# Reading an antibody interface on a cytochrome b5 domain

The binder, an antibody Fv, covers a patch of short helices and loops on a cytochrome b5 heme-binding domain-containing protein from Protostomia. All structures and binding effects described here come from computation, not experiment.

Target: MASPRKVSFQELSKHASKDDLWLAIDGNVYDMTQYLSGHPGGLAMLKQAGKDATSNFKLVSAHCTVTKYIEDVLDRRFVGELNKEH

Starting design: VH: QVQLQQSGPGLVKPSQTLSLTCGISGDSITSSFVSWNWLRQSPSRGLEWLGRTFYNSKWKNDYAVSMKSRITINPDTSRNQFSLQLNSVTPEDTAVYYCARSRLLDFLSPSLPFDVWGRGTLVTVSS VL: QSVLTQPPSASGTPGQRVTISCSGSSSNIGADFVNWYQQVPGKPPKLLIYYDDQRPSGVSDRFSGSKSGTSASLAISGLQSEDEADYYCEAFDISLLEAVFGGGTKLTVL

Backbone model:
């Protein structure tokens, strides 16, 4: 892609349900709807639906490693960059 | 502190159903950051994960591919316990069976470490 | 055979540093985290290291973990007689969609 889509907070917030679930993580927006439906933590992640979840997706503060699996999960679900200018 | 109490018979005849129960104290079976697992251990196969149950708006199960046709794991919320049923057992199912809690530590990782284990139940399959 | 490969045995004398290797593939160790378990004879496994290098509360800092590529290593420094046990590595395999284990390493303290 020549440049990524810009996603406003307003647009992000519209995707805040079990069946249409977007999250922002580290300034990037992801469609996590399909990934979380079968995951043990999926229900808890609904609290972050349509929001910036950067500080909430890890339950242990000391661990910051992003594995190749995690990179792939996020890359395949990338929607755009969060637009902080509005 | 969380403890897991296993119960069930130690001898099962071939072609019958192996049934075990795991009681939970110090935690709730409906906790949103855990899964409830069955594993087994034998000299020939080592440690094997068999399956799990967990609550995500409803009860869900995942089973090892080799076990899918014979295994059932059921939660019992009223007794705060979960069970294993393994149908059509053979002597190759002889093992020490463990229940274990695994913990969600990263919402983006499929790895849930097994942080609490039951004491184990030796199940011998023999006529 | 186990999906993850460990040496069947290891040994050391009190005070030494011992390492135990765990070899896997791009579908397990190379893809996601490795966890380690200690099993004293007659007891269930106990979580020793999670997420490659993290120690649960109550586990001595003599135990450490590391990972590179498709291989992981458990190190035990200041070896003590009570460290005599079996040690297992575990990882999630993204092809099988299951937790997979090493065959275990029996550590003898001489």

Numbering runs sequentially along each chain. Binder residues carry the label VH or VL, and unlabelled residues are the target's. At the start, VH CDR-H2 lies against the stretch from Leu36 to Leu43, CDR-H3 reaches Met45, Phe57 and Ile70, and VL meets the stretch from His63 to Tyr69.

## Design 1

Good or bad for binding: VH Phe33Val + Phe54Tyr + Tyr55Gln?

Result: Good, by prediction, and this becomes the running best. In CDR-H1, VH Val33 gives up the phenylalanine's packing on Ala44 and only grazes Leu59, while neighbouring VH Ser32 gains Leu43. In CDR-H2, VH Tyr54 keeps an aromatic ring on His39 and Pro40, and VH Gln55 brushes Leu43 as before. No single mutation can take the credit.

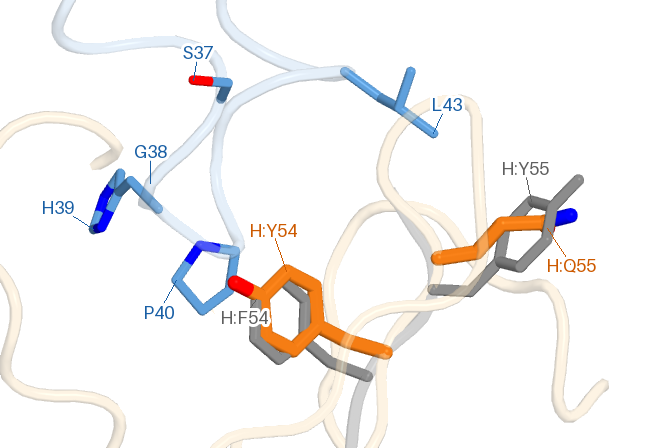
VH Phe54Tyr + Tyr55Gln near target His39, Pro40 and Leu43, with old side chains gray, new ones orange and target residues blue. Each close-up shows one of several predicted models, with close polar atoms joined by dashes; the text goes by what most predictions agree on, which may be fewer bonds.

## Design 2

Would the VH Leu105Tyr variant hurt the binder's grip on the target?

Result: No, predicted binding holds steady, and the running best stays. The CDR-H3 leucine packs on Val60 and makes a backbone hydrogen bond with Leu59, whereas tyrosine just skims Val60. The salt bridge from VH Asp106 to Lys58 also goes, as does VH Phe107's contact with Leu23. The contacts do not explain why these losses cost so little.

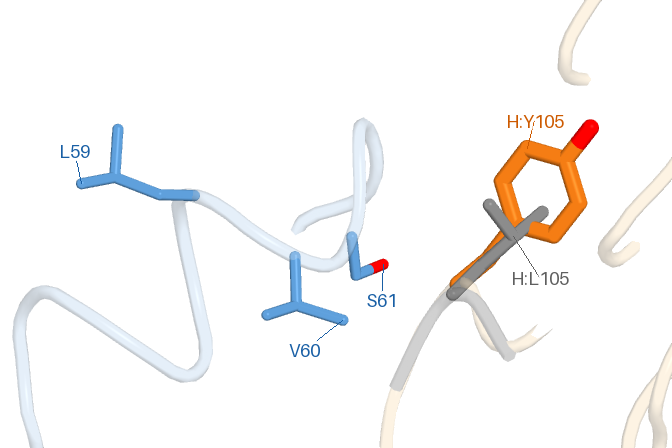
VH Leu105Tyr beside target Leu59, Val60 and Ser61.

## Design 3

What do you predict for target engagement with VH Ser32Thr + Leu105Asn and VL Asp32Ser?

Result: Probably much weaker engagement, so the set is dropped. In the running best, VH Ser32 rests on Leu43, VH Leu105 on Val60, and VL Asp32 hydrogen-bonds to Thr67. The variant has no reliable binding pose. Polar asparagine may suit Val60 poorly, but any of the mutations could be responsible.

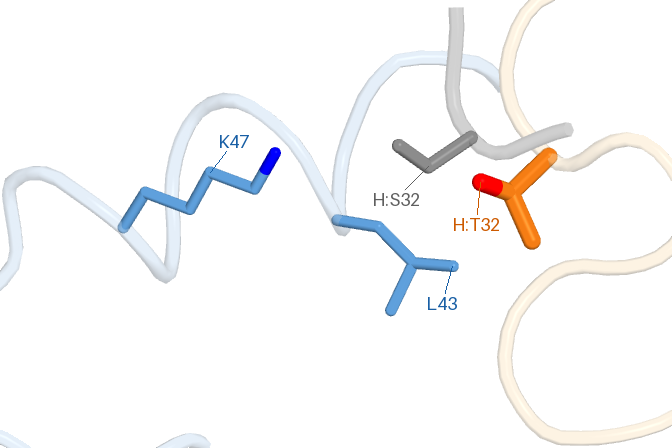
VH Ser32Thr with target Leu43 and Lys47.

## Design 4

Is VH Ser57Val + Leu112Gly good or bad for binding?

Result: Good, in the model, and both mutations carry forward. In CDR-H2, a serine that hardly reaches Leu43 becomes a valine packed on Leu36, a natural hydrophobic pairing. VH Gly112 gives up the leucine's contact with Pro40, but VH Leu104 shifts there from Gly41. VH Val33 settles on Leu59, while the Lys58 salt bridge and VH Ser32's packing disappear. The nonpolar repacking may outweigh those losses.

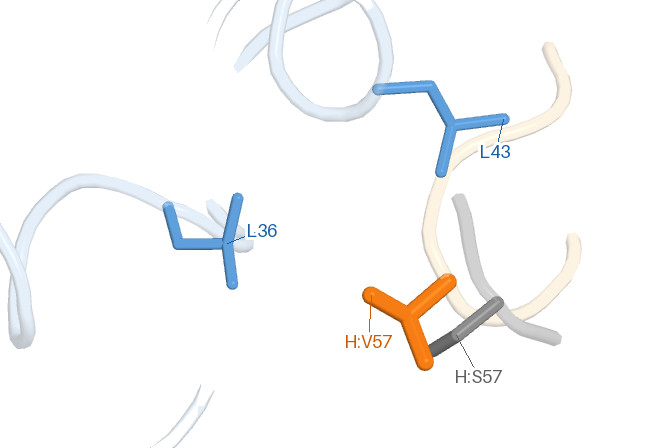
VH Ser57Val with target Leu36 and Leu43.

## Design 5

Would VH Arg52Lys + Leu108Thr + Pro110Glu loosen the binder's grip?

Result: Yes, predicted binding weakens sharply, and the running best stands. VH Arg52 lies on Pro40, VH Pro110 on Tyr69, and VH Leu108 among Tyr35, Met45, Phe57, Ile70 and Leu74. No dependable pose emerges for the variant. Threonine may underfill that hydrophobic pocket, and glutamate replaces a rigid ring with a charge, but the effects cannot be separated.

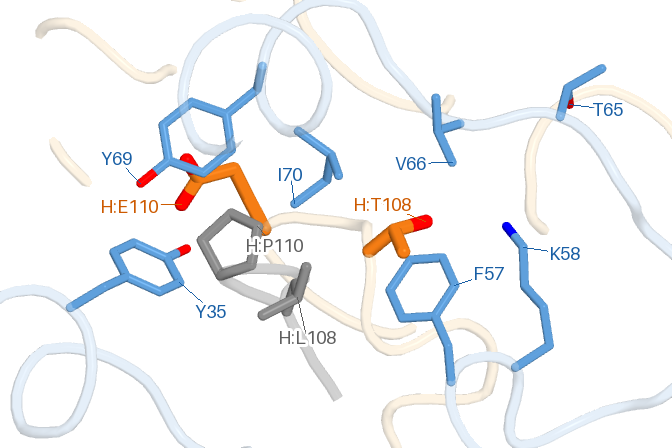
VH Leu108Thr + Pro110Glu laid onto the earlier design's pose, near target Tyr35, Phe57, Tyr69 and Ile70.

## Design 6

How would VH Asn56Tyr + Asp106Lys affect target engagement?

Result: Engagement is expected to be far weaker, and neither mutation is kept. VH Asn56 hydrogen-bonds to the backbone of Leu36 and His39, while VH Asp106 lies against Phe57 and Lys58. The variant cannot be placed with confidence. A bulky tyrosine may not reproduce the amide's bonds, and lysine may repel Lys58.

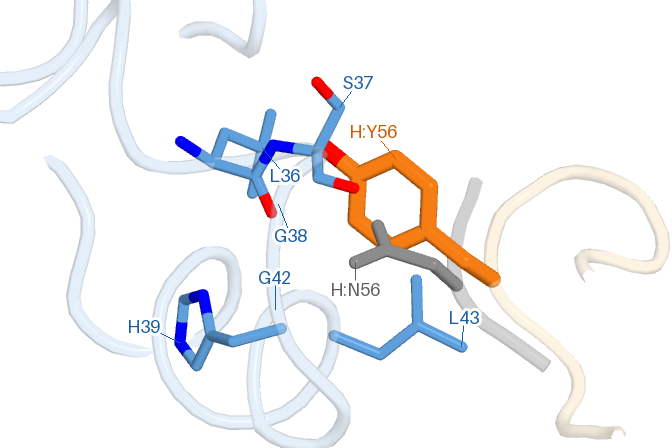
VH Asn56Tyr laid onto the earlier design's pose, beside target Leu36 through His39, Gly42 and Leu43.

## Design 7

Good or bad for binding: VL Gly30Ser?

Result: Neither, by prediction, so the running best is unchanged. Glycine and serine alike only graze Lys68. This CDR-L1 position sits at the rim, where a small side chain apparently has little to gain or disturb.

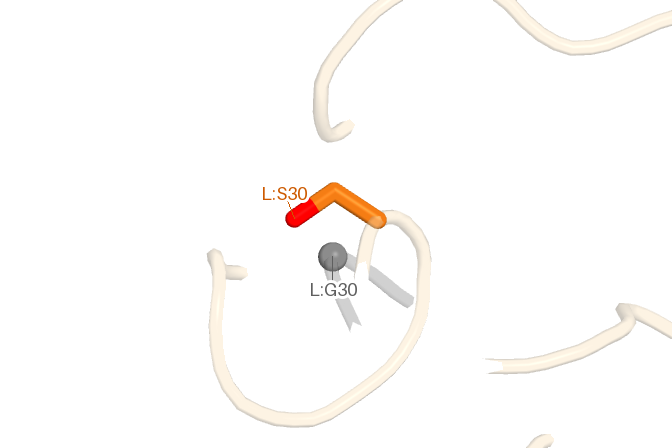
VL Gly30Ser, with no target residue close enough to be drawn.

## Design 8

Would the VL Asp32Leu variant hurt the binder's hold on the target?

Result: No, it is predicted to improve it, and it becomes the running best. By this stage the CDR-L1 aspartate scarcely reaches Thr67. Leucine packs on both Thr67 and Tyr69, and VL Gln54 gains contact with Ala62. A threonine methyl and an aromatic ring plausibly suit a hydrocarbon better than a carboxylate, which is costly to strip of water.

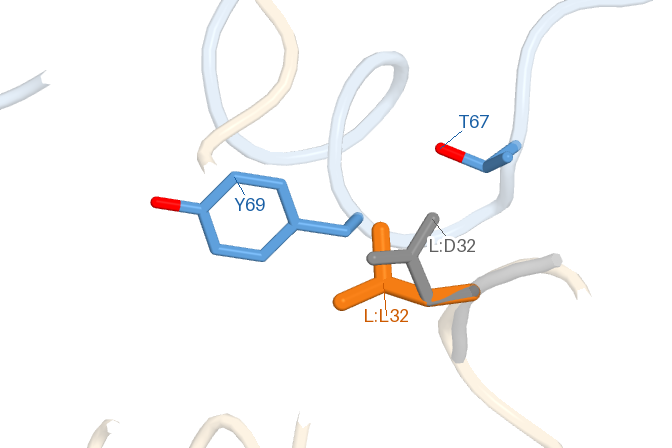
VL Asp32Leu with target Thr67 and Tyr69.

## Design 9

What consequence for engagement do you predict from VH Ser35Phe + Arg52Phe + Ser109Ile?

Result: Probably far weaker engagement, and the set is discarded. VH Ser35 and VH Arg52 both rest against Pro40, while VH Ser109 lightly touches His39, Pro40 and Ile70. The variant yields no trustworthy pose. Added bulk may crowd the space around Pro40, though no one mutation can be blamed.

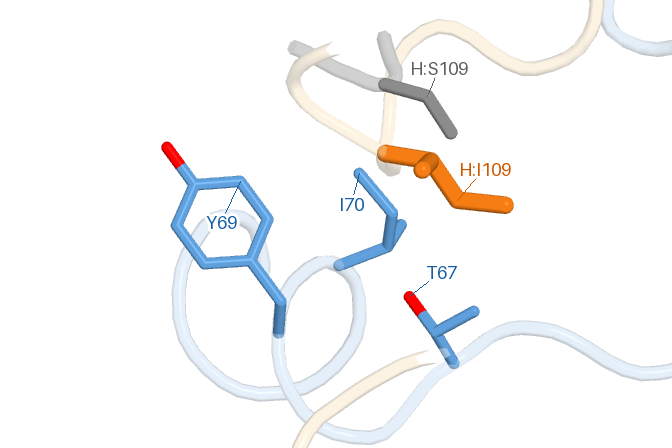
VH Ser109Ile laid onto the earlier design's pose, near target Thr67, Tyr69 and Ile70.

## Design 10

Is VH Tyr54Arg good or bad for binding?

Result: Very bad, in the model, so tyrosine stays. Arginine still touches Pro40, but trades ring packing on His39 for a hydrogen bond to its backbone. VH Ser35 and VH Arg52 lose Pro40, and VH Leu108 loses Met45. Since phenylalanine and tyrosine both pack here, an aromatic ring probably helps seat this loop of the target in a way the new bond cannot.

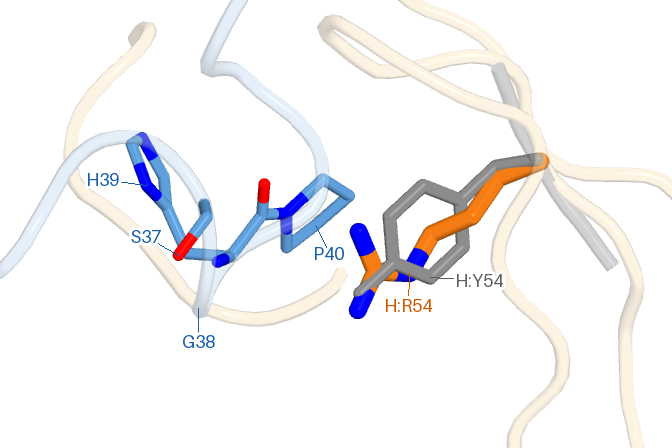
VH Tyr54Arg beside target Ser37, Gly38, His39 and Pro40.

## Design 11

Would VH Val34Leu + Asp106Gly weaken the binder's grip?

Result: Yes, the predicted loss is large, and both are dropped. VH Leu34 loses the valine's faint touch on Pro40. VH Gly106 gives up packing on Phe57 and only brushes Gly41, Ala44 and Val60. VH Leu105 loses its backbone bond with Leu59, and new contacts at Ser37, Gly42 and Leu43 evidently do not compensate. Glycine may make CDR-H3 too flexible, though the leucine could also contribute.

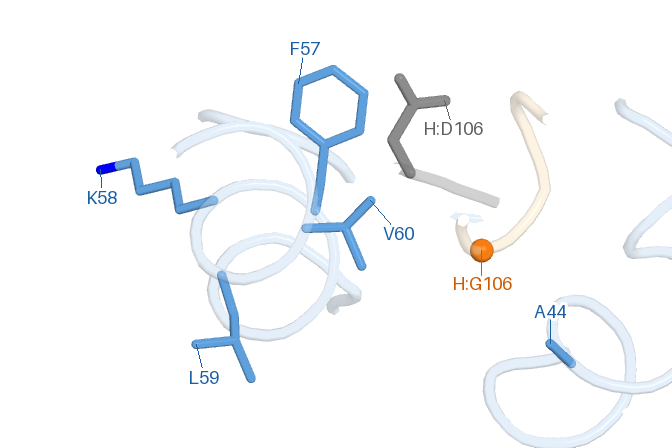
VH Asp106Gly with target Ala44 and Phe57 through Val60.

## Design 12

What should VL Ala31Tyr + Gln54Asn do to target engagement?

Result: Probably nothing appreciable, so the running best stays. VL Ala31 makes backbone hydrogen bonds with Lys68 and Tyr69. Tyrosine keeps the latter, packs on both residues and hydrogen-bonds to Asp72. In CDR-L2, the shorter VL Asn54 loses packing on Ala62 and His63. VL Leu32 also leaves Thr67, and VL Tyr51 loses its bond to Thr65. Gains and losses may cancel.

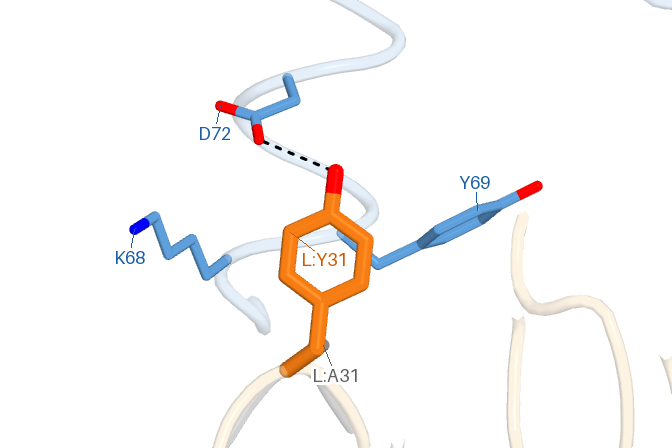
VL Ala31Tyr with target Lys68, Tyr69 and Asp72.

## Design 13

Good or bad for binding: VH Phe107Val?

Result: Very bad, by prediction, and phenylalanine is retained. This CDR-H3 residue packs among Leu23, Ala44, Met45, Gln48, Asn56 and Phe57 of the target, with its backbone bonded to His39 and Phe57. Valine reaches only Gly41, Ala44 and Phe57, and those bonds vanish, although its neighbours pick up bonds to His39. The smaller side chain most likely leaves the pocket underfilled.

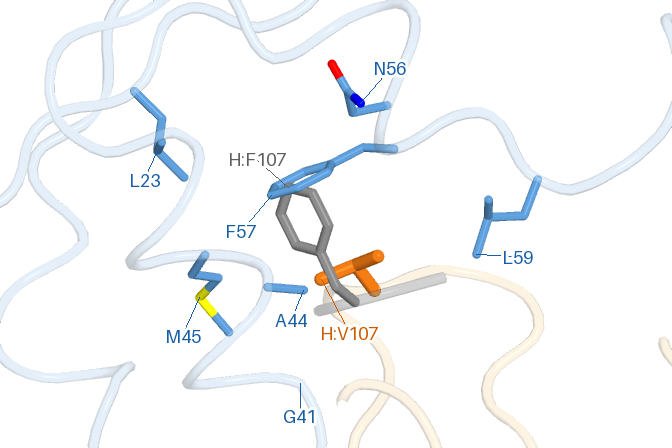
VH Phe107Val among target residues including Leu23, Ala44, Met45 and Phe57.

## Design 14

Would VH Asp106Asn + VL Gly30Asn hurt the binder's hold?

Result: No, modelled binding is about the same, and neither is adopted. VH Asn106 packs on Phe57 just as aspartate does. VL Asn30 makes firmer contact with Lys68, while VL Gln54 slips off Ala62. The negative charge of VH Asp106 seems dispensable when its shape is preserved.

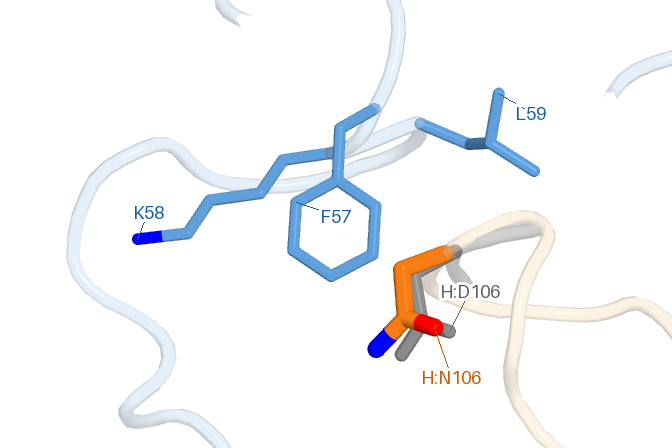
VH Asp106Asn beside target Phe57, Lys58 and Leu59.

## Design 15

What do you predict for engagement with VH Ser109Thr + VL Tyr51Trp?

Result: Probably weaker engagement, so the running best stands. VH Thr109 turns a light touch on Ile70 into packing. In CDR-L2, VL Tyr51 packs on His63 and hydrogen-bonds to the backbone of Thr65, whereas tryptophan does neither and rests on Cys64. Losing the tyrosine hydroxyl is a plausible cause, but it is not tested alone.

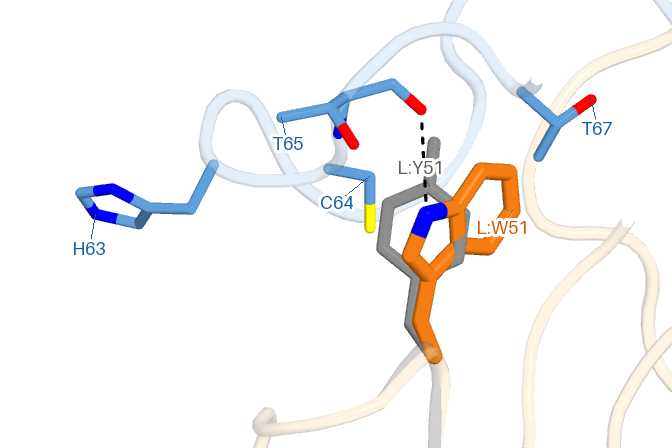
VL Tyr51Trp with target His63, Cys64, Thr65 and Thr67.

## What this target wants

The overall best is Design 8, carrying VH Phe33Val + Phe54Tyr + Tyr55Gln + Ser57Val + Leu112Gly and VL Asp32Leu. It is predicted to bind far better than the start, with a confidently modelled interface.

Final design: VH: QVQLQQSGPGLVKPSQTLSLTCGISGDSITSSVVSWNWLRQSPSRGLEWLGRTYQNVKWKNDYAVSMKSRITINPDTSRNQFSLQLNSVTPEDTAVYYCARSRLLDFLSPSGPFDVWGRGTLVTVSS VL: QSVLTQPPSASGTPGQRVTISCSGSSSNIGALFVNWYQQVPGKPPKLLIYYDDQRPSGVSDRFSGSKSGTSASLAISGLQSEDEADYYCEAFDISLLEAVFGGGTKLTVL

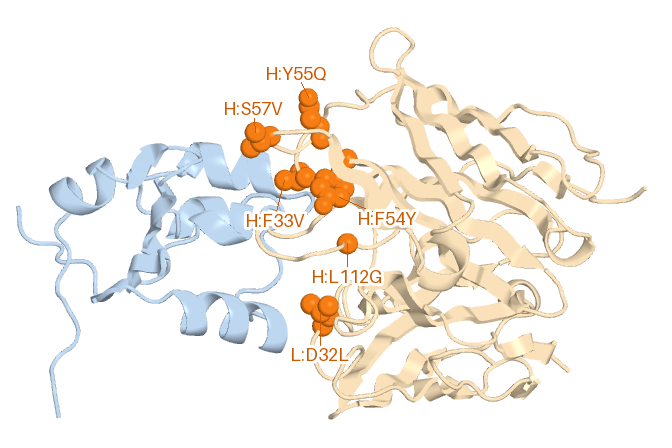
The final complex, with the target pale blue, the binder pale orange and side chains that differ from the start as orange spheres.

The predictions favor a hydrophobic CDR-H3 anchor, with a large ring at VH 107 against Met45 and Phe57, and leucine at VH 108 reaching Ile70 and Leu74. They also favor an aromatic at VH 54 over His39 and Pro40, and leucine at VL 32 against Thr67 and Tyr69. These preferences are clearest at VH 54, VH 107 and VL 32, each changed alone.

Combined mutations suggest, less firmly, a small hydrophobe at VH 57 facing Leu36, and keeping the backbone-binding side chains of VH Asn56 and VL Tyr51. VL 30 tolerates small polar residues, and VH 105 accepts tyrosine.

The predictions argue against shrinking VH Phe107 or trading the VH 54 ring for arginine, even for a new hydrogen bond. More tentatively, they warn against crowding Pro40 and against lysine or glycine at VH 106.